Researcher: The target is a bacterial Gfo/Idh/MocA-like oxidoreductase N-terminal domain-containing protein.

Target sequence: MKAPLKFGVVGCETVSLRGLIPHLAQDDIADRVQLTALCDPISDRVEHAAHEYGVPHAFSSFDDFLERGDVDAITIASPIGLHFEQGMKALNAGKHVHFNKTMSVTT

Starting binder: SAEVEVEVEGNIVTITVRDGNEEVIIILPFKEPPSSDEVRDMLEIIVEAFGYEFITEEMIDEIMRRFEEAR

Folding the sequences together gives this model.
Amino acid sequence: MKAPLKFGVVGCETVSLRGLIPHLAQDDIADRVQLTALCDPISDRVEHAAHEYGVPHAFSSFDDFLERGDVDAITIASPIGLHFEQGMKALNAGKHVHFNKTMSVTT
Amino acid sequence: SAEVEVEVEGNIVTITVRDGNEEVIIILPFKEPPSSDEVRDMLEIIVEAFGYEFITEEMIDEIMRRFEEAR
Repeated sequence: MKAPLKFGVVGCETVSLRGLIPHLAQDDIADRVQLTALCDPISDRVEHAAHEYGVPHAFSSFDDFLERGDVDAITIASPIGLHFEQGMKALNAGKHVHFNKTMSVTT
Repeated sequence: SAEVEVEVEGNIVTITVRDGNEEVIIILPFKEPPSSDEVRDMLEIIVEAFGYEFITEEMIDEIMRRFEEAR
């Protein structure tokens, strides 16, 4: 039995908090997927999200998140203007990167 | 009808799936050139983790065919 893939989420805004984070934290998939770390520049927001979903690590610094988040894969749900910078940093750190973009957001 | 794109640059596999207003981009940096099994295993885990209903087994097969062409 393979160890679960460890995921981190960057951006804990309303859409992520109500959709991405709860989905990744589901018991149904816990044998394959573990949500290990969250990152958001607003400390209260990331701390509350981590507490609500039982996520062991919360970071307000993206660099700290990459260094200490203990993740294999990262979902980037921050504002689109940050995607390239955060994506490149994550790739340089050897992490798998995932984006889910709803096209209506950019206009 | 969904659109699939696969790009391989060195050891980095980039998978883009578009369906209507949704776009999913998955970037997999491998330390060594990946086998087809490694790419498929990671892809399947991500699809399950995010509950992508529109990414069917048929689409995963198409992604793998394009990976083989691009590698």

All structures here are computed, and every binding verdict is a prediction from a modelled interface, not a measurement.

The first step is E48Y with F50T. Binder E48 touches target I29 and salt-bridges to R32, while F50 sits against target F7, L20, L24, T75 and H98. Is predicted binding stronger or weaker?

Modeller: Neither; about equal, so the starting binder remains the parent. Y48 trades the salt bridge for packing on target R32 and a backbone hydrogen bond to H23. The small T50 keeps only L20 and H98. Gains and losses may cancel.

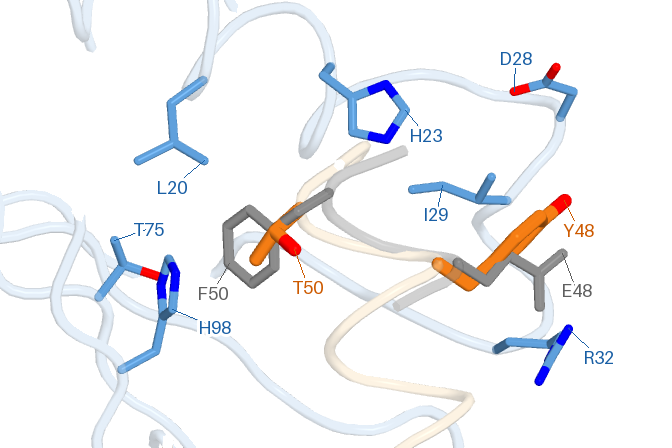
E48Y and F50T near target L20, R32 and H98, with old side chains gray, new ones orange and target residues blue. Only one of the repeated predictions is pictured each time, with dashes for its possible hydrogen bonds; the text follows the consensus of the predictions, so the two can differ.

Researcher: Binder A49 touches target F7 and V33. Could A49L weaken the interaction?

Modeller: Unlikely; it should stay similar, and the parent stands. Leucine reaches target L24, but binder F50 loses that contact, so the packing seems merely redistributed.

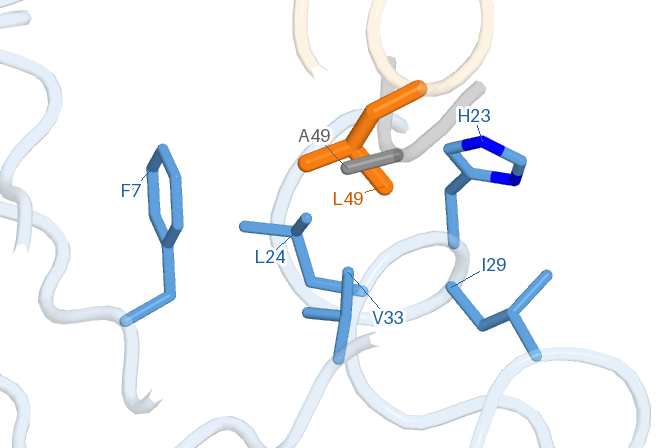
A49L near target F7, L24 and V33.

Researcher: Binder I27 pairs its backbone with target V97 and touches L91. Does I27L push predicted affinity up or down?

Modeller: Up, making this the parent. Leucine keeps those contacts and adds packing against target V97 and F99. Branching farther from the backbone probably suits this hydrophobic patch.

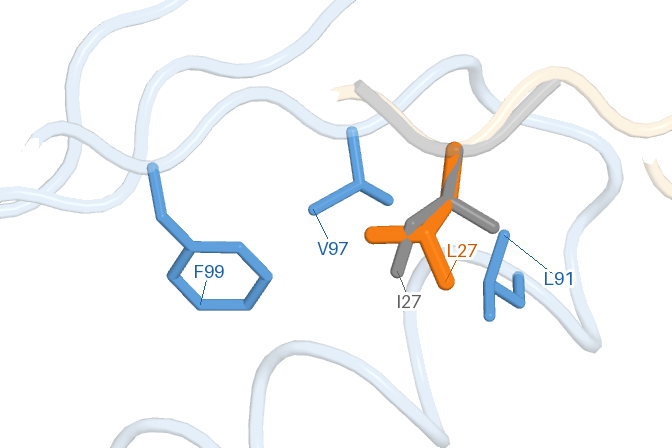
I27L near target L91, V97 and F99.

Researcher: Binder L28 rests against target H96. Is L28M predicted to bind more strongly or more weakly?

Modeller: About equally, so it isn't kept. Methionine meets the same histidine, and apparently either flexible nonpolar chain serves.

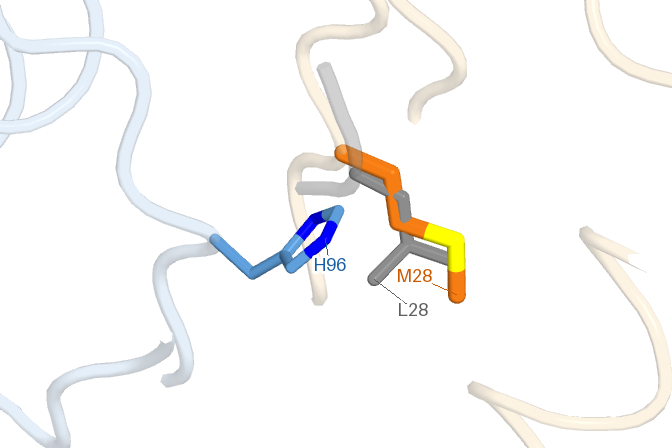
L28M beside target H96.

Researcher: Next come M42F and A49L. Binder M42 touches target L5 and H96, while A49 now only grazes the target around L24 and V33. Could they weaken binding?

Modeller: Unlikely; they should strengthen it, and both carry forward. F42 adds target A73, and L49 settles against L24 and V33. Larger hydrophobic groups plausibly fill the space under the binder's helix. A49L alone was neutral on an earlier parent, which hints at F42 without isolating it.

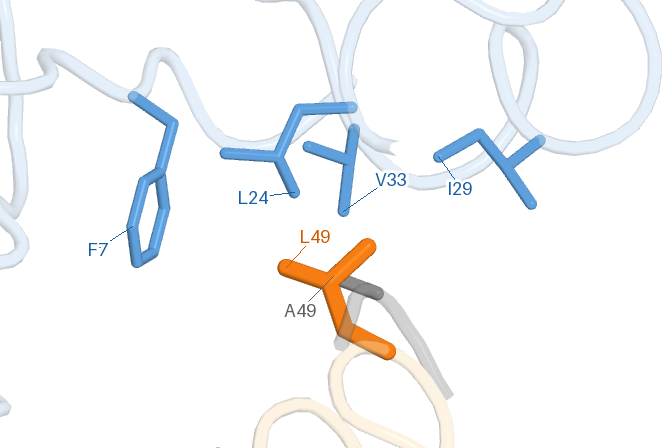
A49L near target F7, L24 and V33.

Researcher: Binder L28 contacts target H96, and I46 contacts F7 and H98. Which way do L28H and I46S move predicted affinity?

Modeller: Far down, so the parent stays. No reliable bound arrangement emerges. Both mutations replace nonpolar contacts with polar groups, a plausible cost, though I can't apportion it.

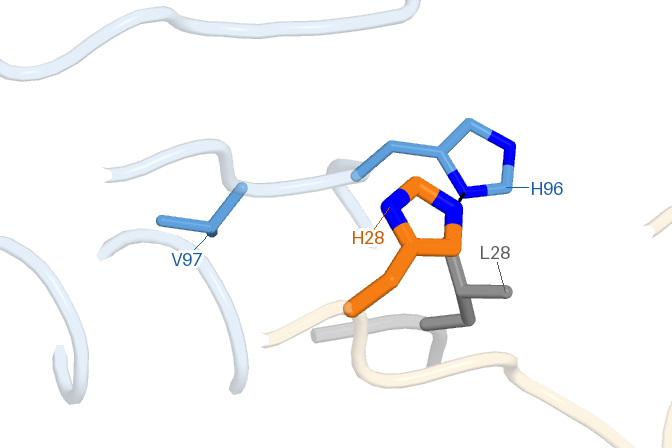
L28H near target H96 and V97.

Researcher: Binder E23 pairs its backbone with target K101 and salt-bridges to it; E48 salt-bridges to R32. With E23R and E48K, is predicted binding stronger or weaker?

Modeller: Much weaker, and both are dropped. The binder's placement becomes uncertain. Each mutation puts a positive charge where a positive target residue lay, so repulsion is a reasonable guess.

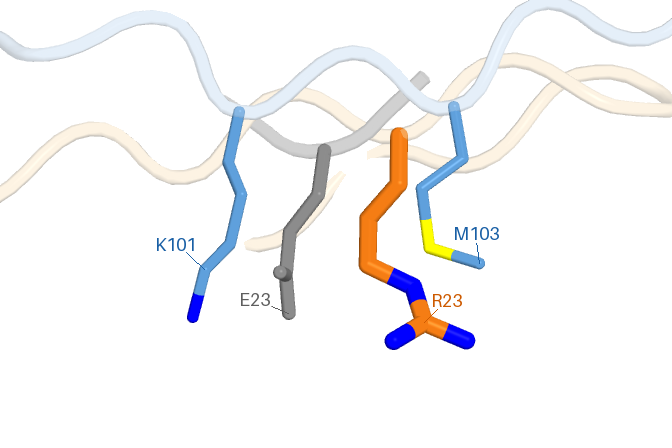
E23R near target K101 and M103.

Researcher: Binder T16 has no lasting target contact, while I25 pairs with and leans on target F99. Could T16I with I25V weaken the interaction?

Modeller: Unlikely; it should strengthen it, and this becomes the parent. V25 keeps the same contacts and I16 makes no steady ones. Elsewhere, binder I12 reaches target L91 and F50 reaches M103, while other contacts disappear. These shifts don't clearly explain the gain.

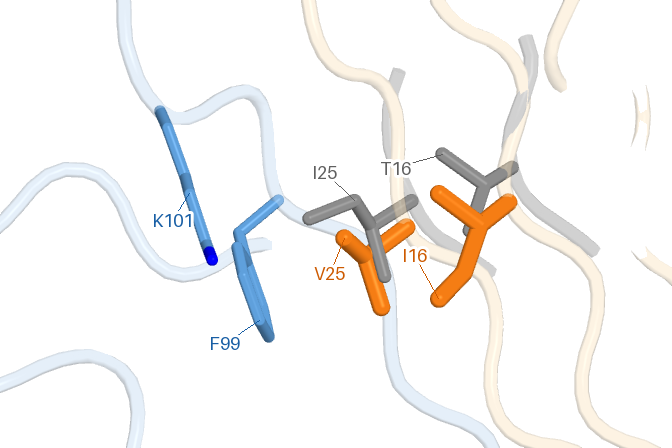
I25V and T16I, with target F99 and K101.

Researcher: Now L27W, L28M, S36N and D41E. Binder L27 touches target V97, L28 touches H96, and S36 and D41 currently have no steady partners. Does predicted affinity go up or down?

Modeller: Up, and all four carry forward. W27 retains the backbone pairing and spreads across target F84, G87, M88, L91, V97 and F99. E41 salt-bridges to target K2, M28 stays on H96, and N36 finds no partner. The broad indole ring, fitting between a target helix and strand, is the likeliest contributor, though it isn't tested alone.

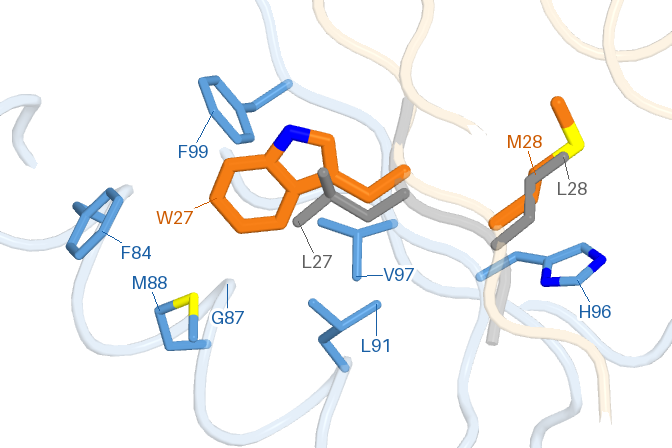
L27W and L28M near target F84, M88, L91, H96 and F99.

Researcher: Binder E22 hydrogen-bonds to target N100 and T102, and I46 sits against F7 and H98. Is predicted binding stronger or weaker with E22P and I46R?

Modeller: Far weaker, with no trustworthy complex, so neither stays. Proline can't make those hydrogen bonds and may distort the binder's strand, while arginine brings charge to a largely nonpolar contact. Either could be responsible.

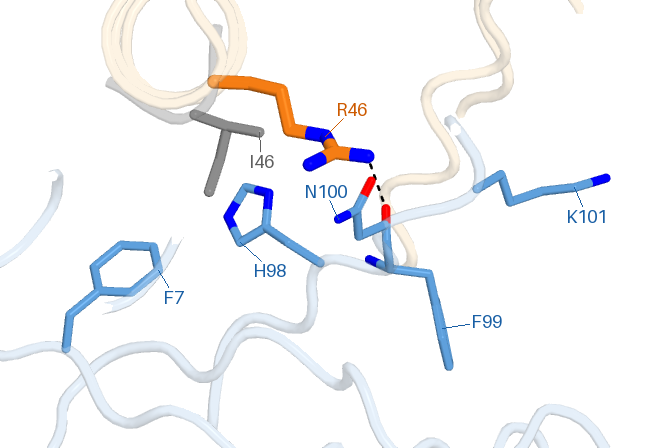
I46R near target F7 and H98.

Researcher: Binder P29 nestles against target L91, G94, K95 and H96, and I45 touches L5. Could P29G with I45F weaken binding?

Modeller: Yes, it likely weakens it greatly; the parent holds. The binder's strand slips two residues along the target's, so G29 takes over the pairing with target V97, and F45 lies on F7 and V33. Proline lacks a backbone NH and may normally prevent that slippage.

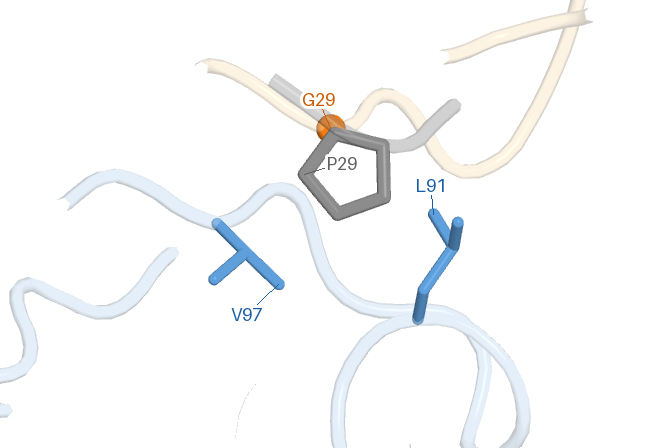
P29G near target L91 and V97, with the old binder overlaid on the new pose.

Researcher: Binder E23 pairs with and touches target K101, and F30 touches H96. Do E23W and F30L push predicted affinity up or down?

Modeller: Down, so they are discarded. W23 keeps the pairing and adds target M103, but binder F50 loses M103, and L30 only brushes H96. Losing the aromatic contact or the acid beside K101 could account for it.

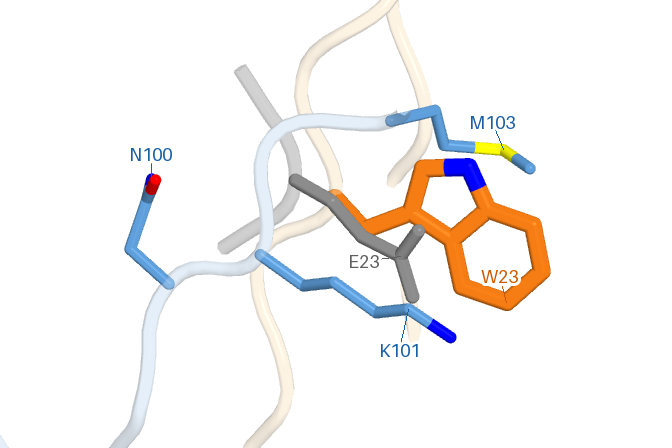
E23W near target N100, K101 and M103.

Researcher: Binder E48 meets target I29 and R32, while F50 meets F7, L20, T75, H98 and M103. With E48D and F50W, is predicted binding stronger or weaker?

Modeller: Weaker, leaving the parent unchanged. The shorter D48 keeps the salt bridge but loses target I29. W50 reaches target S16 and hydrogen-bonds to T75, yet gives up F7 and M103. The new polar contacts may not repay the lost hydrophobic ones.

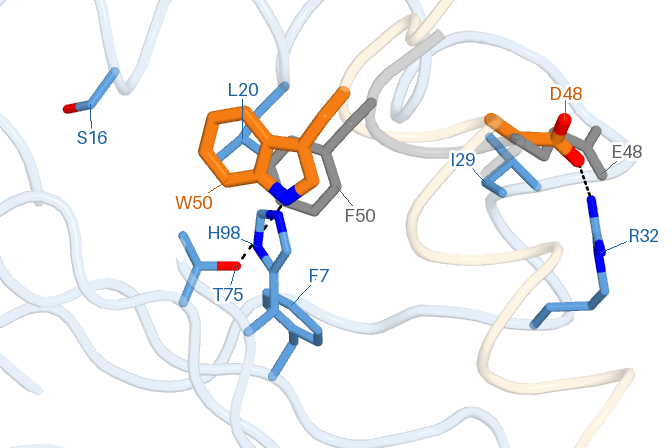
F50W and E48D near target F7, L20, R32 and T75.

Researcher: Binder W27 covers the target patch from F84 to F99, and F30 touches H96. Could W27M with F30Q weaken the interaction?

Modeller: Yes, it likely weakens it severely, so neither is kept. M27 retains the backbone pairing but packs only against target L91, and Q30 has no steady partner. Removing both rings probably leaves too little nonpolar surface covered.

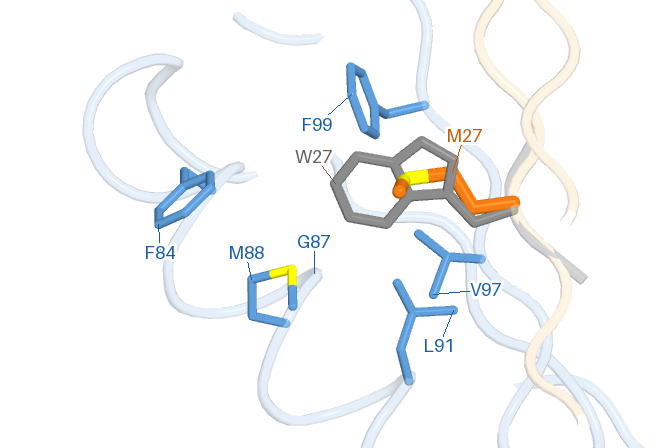
W27M near target F84, M88, L91 and F99.

Researcher: Consider I12G, M28P, E41D and F50Y. Binder I12 touches target L91, M28 touches H96, E41 salt-bridges to K2, and F50 occupies the patch around F7 and T75. Where does predicted affinity go?

Modeller: Sharply down, and the parent stays. No dependable pose appears. Glycine and proline could destabilize the binder's strands, aspartate shortens the reach to K2, and tyrosine brings a hydroxyl into a mostly nonpolar site. Their effects can't be separated.

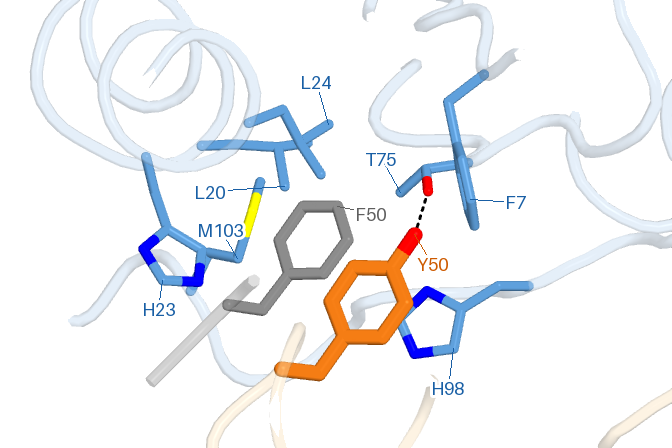
F50Y near target F7, L20, T75 and H98.

Researcher: Binder P29 sits by target L91 and G94 through H96, and L49 touches F7 and L24. Is predicted binding stronger or weaker with P29L and L49A?

Modeller: Much weaker, so both are dropped. A49 loses target F7, and the strand again slips two residues, with L29 pairing to target V97. Seeing this with both glycine and leucine suggests that proline sets the alignment, although each came with another mutation.

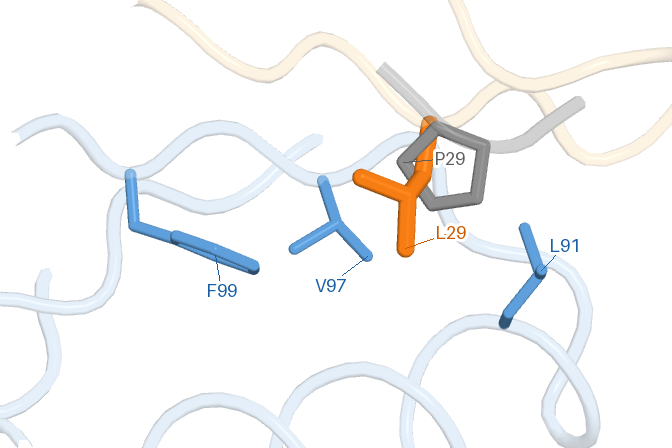
P29L near target L91, V97 and F99, with the old binder overlaid on the new pose.

Researcher: Binder P33 has no steady partner, and L49 touches target F7 and L24. Could P33E with L49I weaken binding?

Modeller: Unlikely; it should stay similar, and the parent remains. E33 also finds no partner, while I49 shifts to target I29 and V33, apparently exchanging one hydrophobic contact for another.

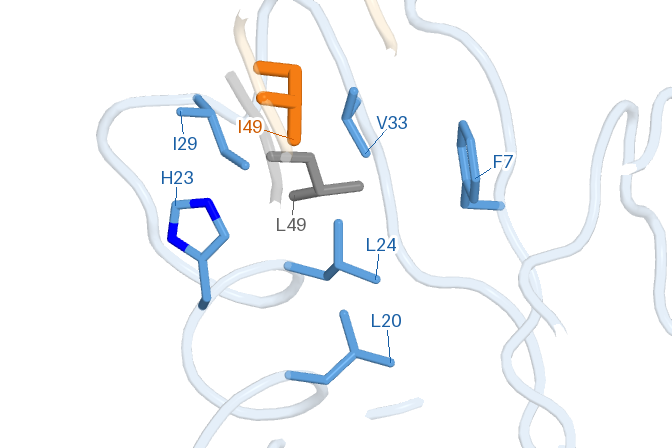
L49I near target F7, L24, I29 and V33.

Researcher: Which design is best overall, and what does this target want?

Modeller: The best carries T16I, I25V, I27W, L28M, S36N, D41E, M42F and A49L. It is predicted to bind far better than the start, with a confidently modelled interface.

Final binder: SAEVEVEVEGNIVTIIVRDGNEEVVIWMPFKEPPSNDEVREFLEIIVELFGYEFITEEMIDEIMRRFEEAR

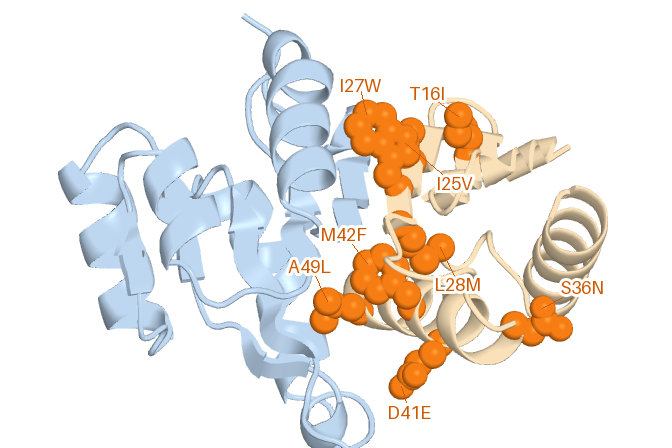
The final complex, with the target pale blue, the binder pale orange and mutated side chains as orange spheres.

The predictions favor a binder strand whose residues 23, 25 and 27 pair with target K101, F99 and V97. They favor tryptophan at binder 27 for the patch around target M88 and L91, proline at 29, seemingly to hold the alignment, and phenylalanine at 30 against target H96.

Along the binder's helix, they favor hydrophobic F42, I45, I46, L49 and F50 over the target surface around L5, F7 and H98. Glutamates at binder 23, 41 and 48 suit target K101, K2 and R32. Binder positions 28 and 49 tolerate similar nonpolar residues.

They disfavor new prolines or glycines in the binder's strands, replacing P29, polar residues at 46, positive charges facing the target's basic residues, and losing the rings at 27 and 30. Most of these lessons come from combined mutations, so they remain inferences.